# Editing a nanobody against a Roseovarius DUF6916 protein

The target was a DUF6916 domain-containing protein from Roseovarius.

Target sequence: MKLTAALFEPHVGEDIIVHLDDGTPFPLKLENVNRATGPTAQGPDTDAADCTVFSLGLAGPPQPVIKALTYPMTLPGHDPIHLFISPHAQDDDATYYNIAVT

Starting nanobody (VHH), numbered sequentially rather than by an antibody scheme: QVQLQESGGGLVQAGGSLRLSCAASGSTYRILDMGWYRQAPGKEREFVAGIYFDGDTEYADSVKGRFTISRDNAKNTVYLQMNSLKPEDTAVYYCAVPGPSTSGNPFDDVDNIDYWGQGTQVTVSS

In silico complex, binder last:
Amino acid sequence: MKLTAALFEPHVGEDIIVHLDDGTPFPLKLENVNRATGPTAQGPDTDAADCTVFSLGLAGPPQPVIKALTYPMTLPGHDPIHLFISPHAQDDDATYYNIAVT
Amino acid sequence: QVQLQESGGGLVQAGGSLRLSCAASGSTYRILDMGWYRQAPGKEREFVAGIYFDGDTEYADSVKGRFTISRDNAKNTVYLQMNSLKPEDTAVYYCAVPGPSTSGNPFDDVDNIDYWGQGTQVTVSS
Repeated sequence: MKLTAALFEPHVGEDIIVHLDDGTPFPLKLENVNRATGPTAQGPDTDAADCTVFSLGLAGPPQPVIKALTYPMTLPGHDPIHLFISPHAQDDDATYYNIAVT
Repeated sequence: QVQLQESGGGLVQAGGSLRLSCAASGSTYRILDMGWYRQAPGKEREFVAGIYFDGDTEYADSVKGRFTISRDNAKNTVYLQMNSLKPEDTAVYYCAVPGPSTSGNPFDDVDNIDYWGQGTQVTVSS
């Protein structure tokens, strides 16, 4: 299955489960899906259902912070996928993560 | 919503040193990916140095070994220590916070920068 922005967009506000190396399920809230708009965008409209260049913004608890790695992840109603995730910001309420899909 | 305030620029003799600071305000973030860019007259804005959430650093080839980026998370402030300055380092230096990256490297595209400071002038005289 080809990963597209459209696959994730209906799940904004829902949890994606990151499966840690020790088997621990680690829920992260999907906050946004960002379609590519710069030099990697094709044509005049990135709304197409087949947009394959995008990023995901996710939020988790302020601690623990998961290390930047590729993890198995479960999106509700879908088979597990493997994505590289990295933390990029933290405040008192949350640690924020990015997944770049290219 | 993030405001960036640079300081520490000025006039310095070649071979000298300066330390730039960038304080981030108007944000609840305690830790961010942050970086420095510069723009010389008639040239495009270019990457200088970056510091990642985890403390890893990255430098443009032209400044490696001379410049050091560091961060004080308690003050939400990033520093650029500039040693062995050359006339070709003369530029306006900008603090930057990147947005979400679709390439995996938040600093590799100047168009991926969500927030810029107003800049601080560094002038290196011979």

All the structures and binding effects described here were predicted by computer, and none was measured.

## Design 1: R30I

Isoleucine replaced the binder's R30, a CDR1 residue that made a salt bridge with target D92 and hydrogen bonds with target Q90, including one between backbones. This was expected to reduce affinity sharply, so the starting nanobody remained the working design.

The variant could not be placed reliably on the target. Isoleucine has neither the charge nor the side-chain hydrogen-bond donors of arginine, which probably made it a poor partner for this polar, acidic patch.

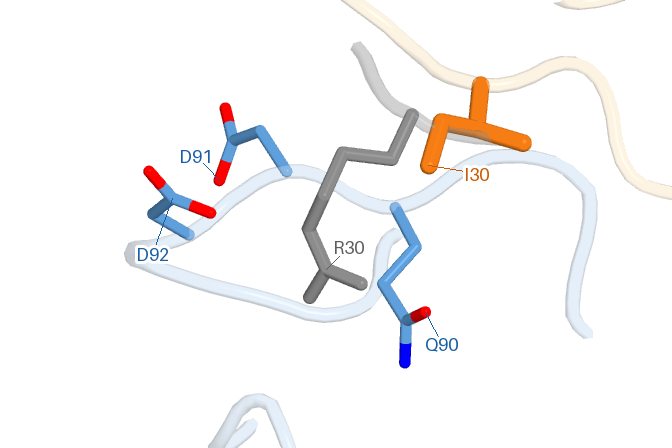
R30I beside target Q90, D91 and D92, with the old side chain in gray, the new one in orange and the target's residues in blue. Each close-up shows one of several predicted models, with close polar atoms joined by dashes; some don't hold up in repeat predictions, and the text doesn't count them.

## Design 2: T28Y/I31L/T102I

In CDR1, T28 grazed target Q90, D91 and D92, while I31 rested against Q90 and shared a backbone hydrogen bond with it. In CDR3, T102 lay against target A36, F54 and S55. Changing all three lowered predicted affinity, and the edits were dropped.

No dependable binding arrangement emerged, so the contacts did not explain the loss, and no single edit could be blamed.

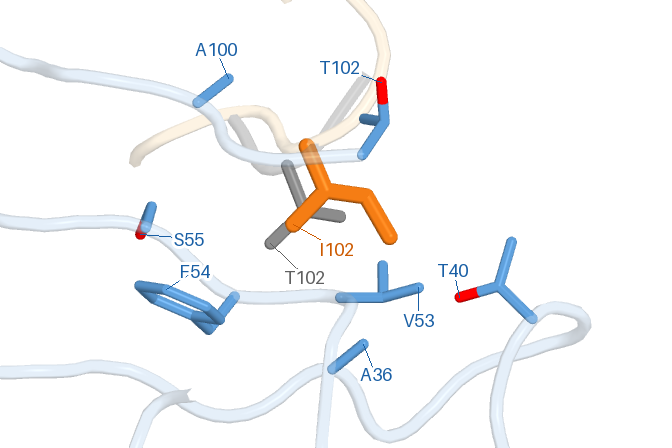
Binder edit T102I laid onto the earlier design's pose, near target A36, V53, F54 and S55.

## Design 3: Y29L/R30Y/S103V

These edits replaced binder Y29, which sat against target A89 and Y96, along with R30, the partner of target Q90 and D92, and S103, a CDR3 residue that brushed target A100 and T102. A large reduction in affinity was expected, and the working design stayed as it was.

The modelled complex was too uncertain to interpret. Losing R30 was a plausible cause, given design 1, but the other edits may have contributed.

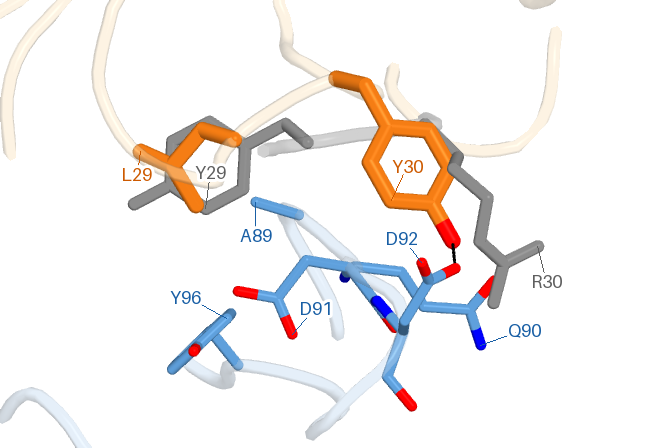
R30Y and Y29L with target A89, Q90, D91, D92 and Y96.

## Design 4: F53D

Aspartate took the place of F53 in CDR2, whose ring nestled against target V65, P87, H88, A89 and Q90. Predicted affinity fell steeply, and phenylalanine was kept.

There was no trustworthy pose for the variant. A short, charged side chain probably could not cover the nonpolar surface of target V65, P87 and A89, and burying it would mean stripping away its water.

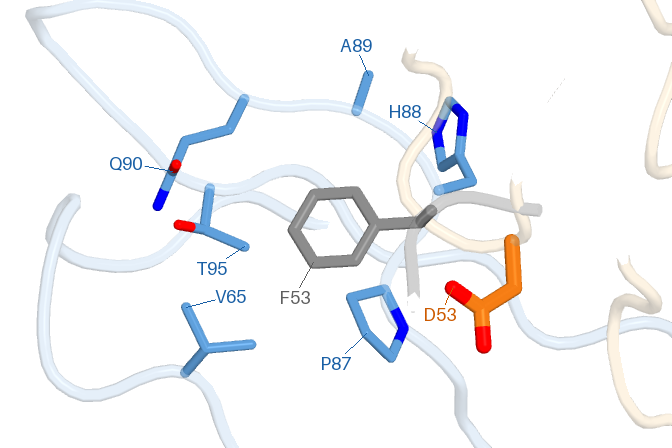
F53D among target V65, P87, H88, A89 and Q90.

## Design 5: D33R

This edit reversed the charge of D33 in CDR1, which leaned on target H88 and formed a backbone hydrogen bond with it. Affinity was expected to stay about the same, and the edit was not carried forward.

R33 still touched H88 and hydrogen-bonded to target S86, but the nanobody moved. Binder L32 took over the backbone bond to H88 and gained contact with target P87 and H88. Meanwhile, R30 lost its salt bridge to target D92, and I31 lost its hold on target Q90. The gains and losses may have cancelled.

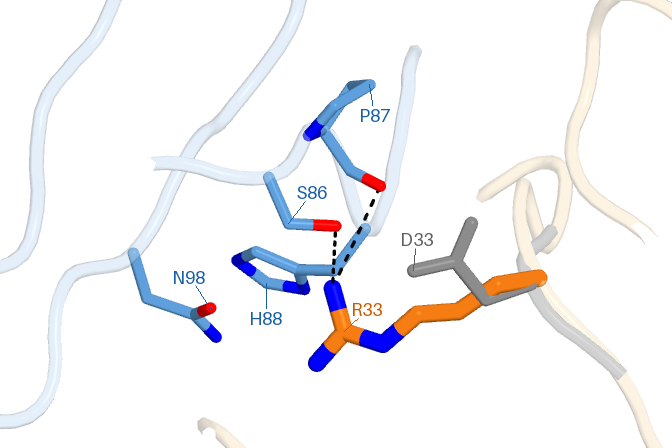
D33R near target S86, P87 and H88, with the old binder laid onto the new pose.

## Design 6: F53Q

Binder F53, which covered target V65 and the stretch from P87 to Q90, became glutamine. The edit was expected to reduce affinity greatly and was discarded.

No convincing complex was obtained. Because glutamine is neutral, charge alone could not account for both results at this position. The likelier common cause was the loss of a broad hydrophobic ring.

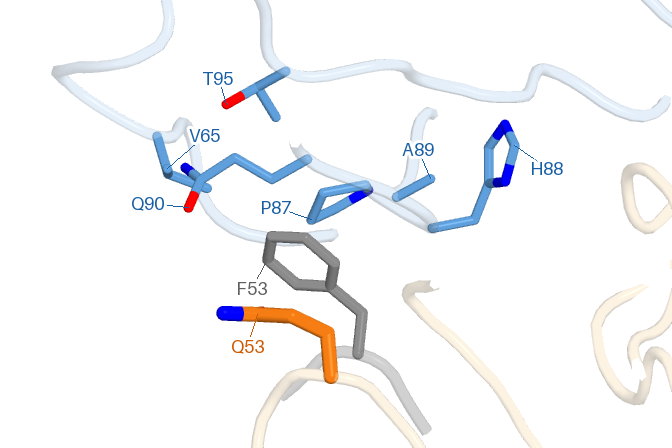
F53Q laid onto the earlier design's pose, beside target V65, P87, H88, A89 and Q90.

## Design 7: P100Y

P100 in CDR3, which made only glancing contact with target N34, S55 and N98, was changed to tyrosine. This was expected to enhance affinity, and the variant became the working design.

Y100 spread across target N32, N34, G57, H88 and N98. Glycine has no side chain, so G57 may leave room on the strand surface for a flat ring, while nearby amides and histidine can pack well with an aromatic group. Tyrosine probably filled space that proline could not reach.

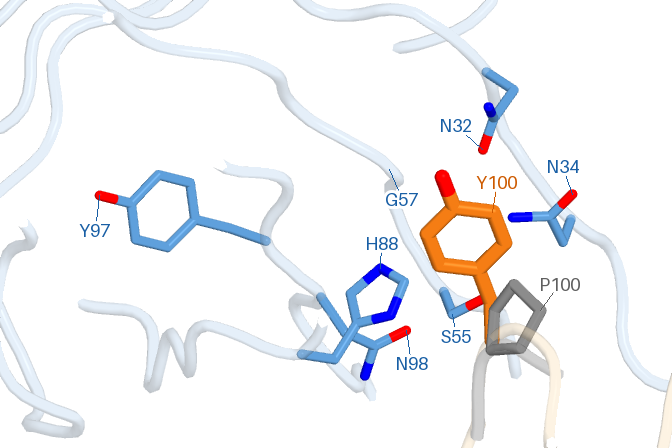
P100Y with target N32, N34, G57, H88 and N98.

## Design 8: D33I

Isoleucine was substituted for binder D33, the backbone hydrogen-bond partner of target H88. The prediction was for reduced affinity relative to the P100Y working design, so aspartate stayed.

I33 kept contact with H88, but the binder repositioned and the backbone bond passed to L32, which also reached target P87. R30 gained a hydrogen bond to target Q90 but lost its salt bridge to D92, and I31 came away from Q90. Unlike arginine in design 5, isoleucine offered no bond to target S86, which may have left the move less well compensated.

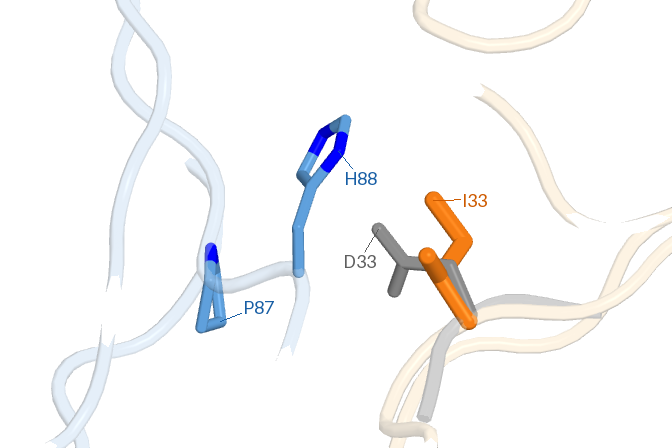
D33I beside target P87 and H88, with the old binder laid onto the new pose.

## Design 9: T28D

Binder T28, which by now only skimmed target D91, became aspartate. Little change in affinity was predicted, and the working design kept threonine.

D28 placed a negative charge close to target D92. Any repulsion seemed to cost little, perhaps because water screened the charges at the edge of the interface.

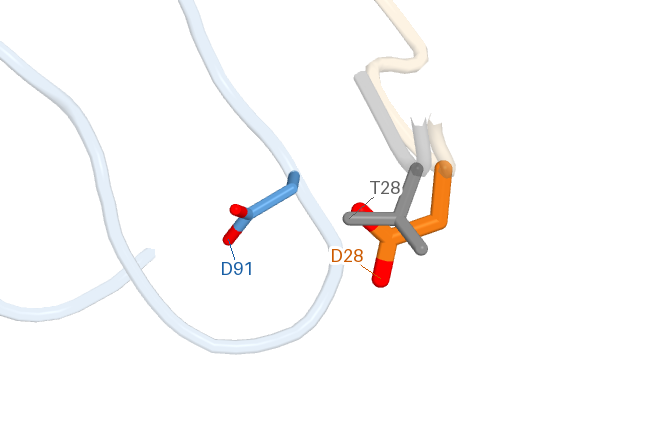
T28D next to target D91.

## Design 10: D33L

Here leucine replaced binder D33, which lay against target H88 and bonded to its backbone. Expected affinity dropped a long way, and the edit was left behind.

The variant's position on the target was uncertain, so contacts could not show why leucine fared so poorly. Together with D33I, the result suggested that a branched hydrophobic side chain did not suit this spot.

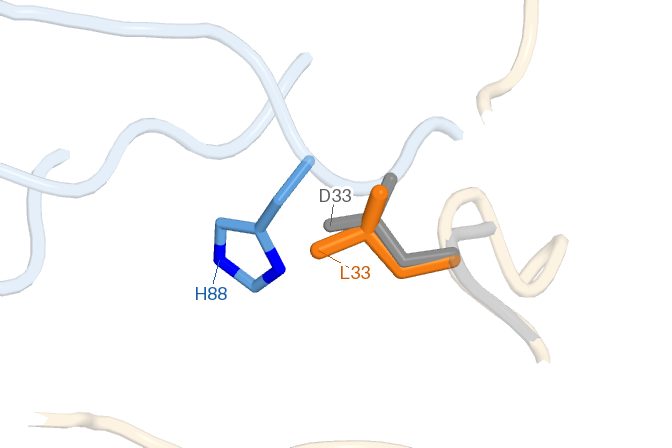
D33L laid onto the earlier design's pose, next to target H88.

## Design 11: Y100M

Methionine replaced binder Y100, whose ring spanned target N32, N34, G57, H88 and N98. This was expected to reduce affinity, and tyrosine was retained.

M100 still reached G57, H88 and N98 but no longer met N32 or N34. A narrow, flexible chain probably covered this surface less well than a rigid ring.

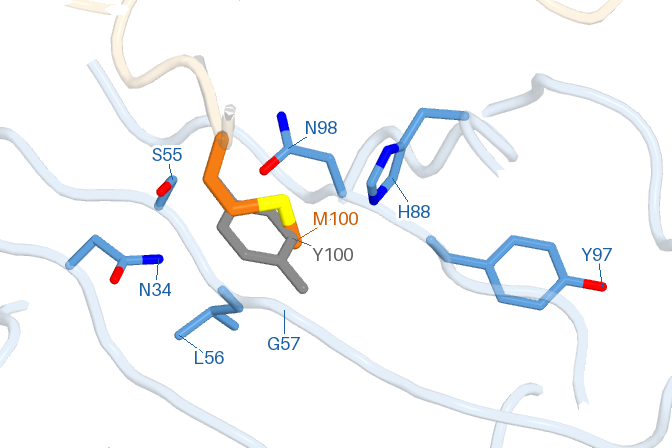
Y100M with target N34, G57, H88 and N98.

## Design 12: Y29F/Y100G/S103R

This design altered binder Y29, which contacted target A89 and Y96, along with Y100 on the patch around target G57 and S103 at the fringe of target A100. Together the edits lowered predicted affinity, and the set was not adopted.

F29 kept the same partners, and R103 only grazed target A100 and T102. G100 retained just a faint contact with target N98. Removing the ring at position 100 was therefore the likeliest cause, although that edit was not tested alone.

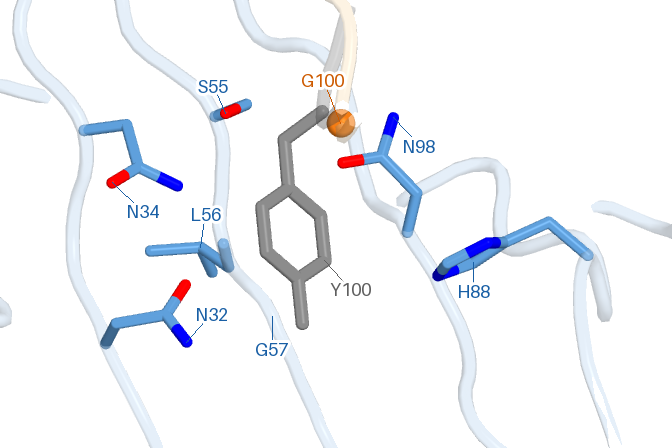
Y100G with target N32, N34, G57, H88 and N98.

## Design 13: T28K/Y29F/L32M

All three edits fell in CDR1, where T28 lightly touched target D91, Y29 met target A89 and Y96, and L32 rested on A89. An enhancement in affinity was expected, and all three joined P100Y in the working design.

K28 lay against target D91, formed a salt bridge with it and hydrogen-bonded to target Y96. F29 kept its partners and added D91, while M32 stayed on A89. A positive charge beside an acidic residue offered the most obvious explanation, but the gain could be assigned only to the combination.

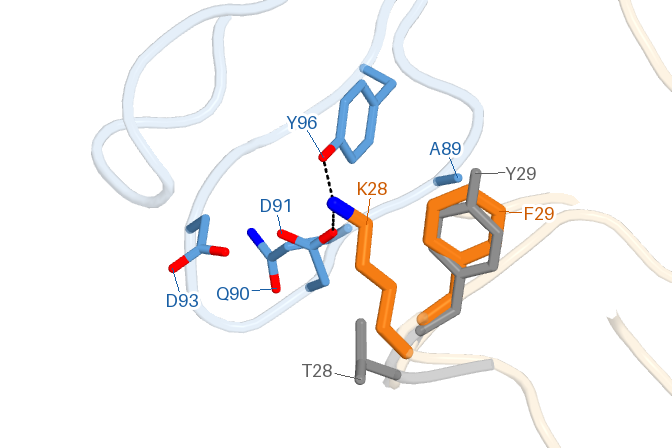
Y29F and T28K with target A89, D91 and Y96.

## Design 14: D33P

Proline replaced binder D33, which still touched target H88 and shared a backbone hydrogen bond with it. The edit was expected to enhance affinity and entered the working design.

P33 stayed against H88 without that bond. Elsewhere, binder Y100 gained target Y97 and lost N32 and N34. These contacts did not clearly explain the gain. Proline restricts the backbone and may have held CDR1 in a suitable shape, which arginine, isoleucine and leucine would not do in the same way, though those were tried in earlier backgrounds.

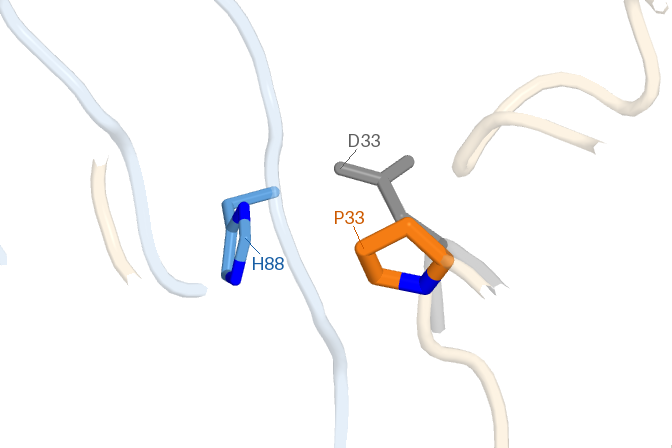
D33P beside target H88.

## Design 15: G99R

G99 in CDR3, in marginal contact with target H88, became arginine. A severe loss of affinity was predicted, so glycine stayed.

R99 also made only slight contact with H88, leaving the loss unexplained by the interface. The loop may need glycine's small size or backbone freedom to position the neighboring Y100.

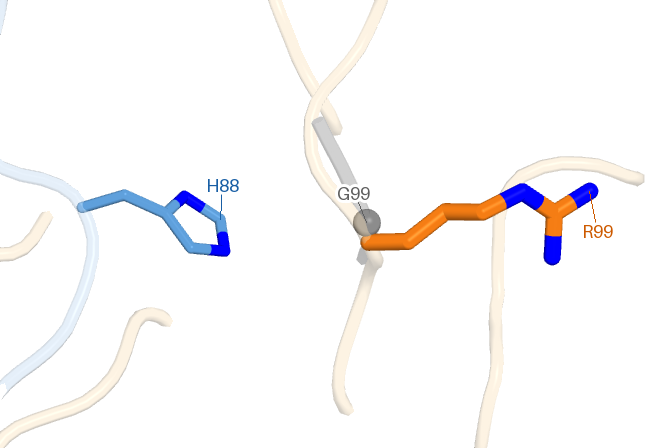
G99R near target H88.

## Design 16: S103T

Threonine added a methyl group at binder S103, which just reached target A100. Predicted affinity was essentially unchanged, and serine remained in the working design.

T103 brushed target A100 and T102. The position was probably too peripheral for so small a change to matter.

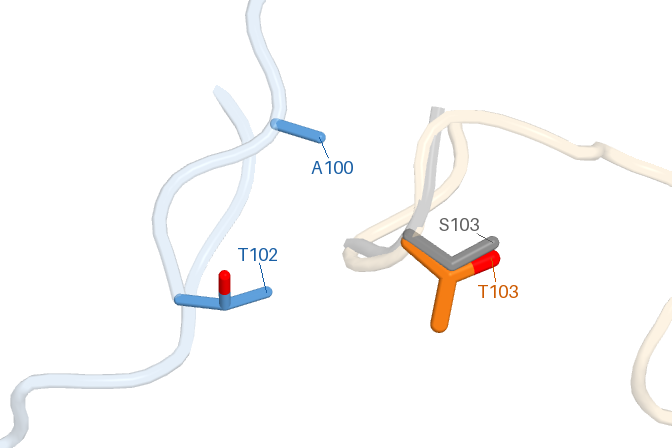
S103T with target A100 and T102.

## Design 17: Y100S

Serine replaced binder Y100, which now lay across target G57, H88, Y97 and N98. Reduced affinity was expected, and the edit was not kept.

S100 held on to N98 alone. Serine has a hydroxyl group too, so the result suggested that tyrosine's value came from the reach and surface of its ring.

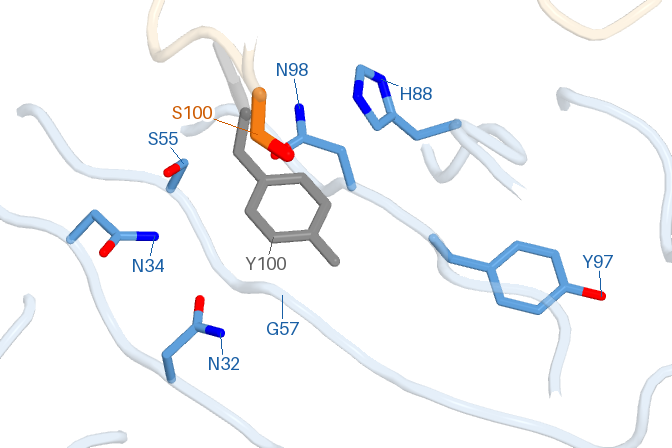
Y100S with target G57, H88, Y97 and N98.

## The resulting nanobody

The best design overall was design 14, carrying T28K/Y29F/L32M/D33P/P100Y. These edits were expected to enhance affinity greatly over the starting nanobody, although confidence in the modelled interface was only moderate.

Final sequence: QVQLQESGGGLVQAGGSLRLSCAASGSKFRIMPMGWYRQAPGKEREFVAGIYFDGDTEYADSVKGRFTISRDNAKNTVYLQMNSLKPEDTAVYYCAVPGYSTSGNPFDDVDNIDYWGQGTQVTVSS

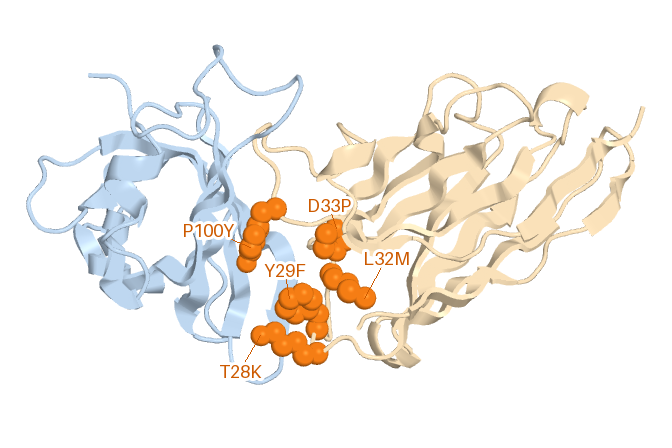
The whole final complex, with the target in pale blue, the binder in pale orange and the side chains that differ from the start as orange spheres.

## What this target wants from a binder

The predictions favored a CDR1 running along the target strand from H88 to D91, with binder R30 and I31 hydrogen-bonded to the backbone of target Q90. Long, positive side chains suited the acidic end, where R30 paired with target D92 and K28 with D91. Binder F29 covered target A89 and Y96, though K28, F29 and M32 were supported only as a set. Beside target H88, proline was the favored residue at binder position 33.

They also favored two aromatic anchors: binder F53 against target V65 and P87 to Q90, and binder Y100 against target G57, H88, Y97 and N98. In the final model, binder S101 added a backbone hydrogen bond to target N98, and binder T102 rested on target V53 and F54.

The changes to avoid, by these predictions, were uncharged, hydrophobic replacements for R30, polar replacements for F53, isoleucine or leucine at 33, arginine in place of G99, and nonaromatic residues at 100. T28D, D33R and S103T offered no expected gain.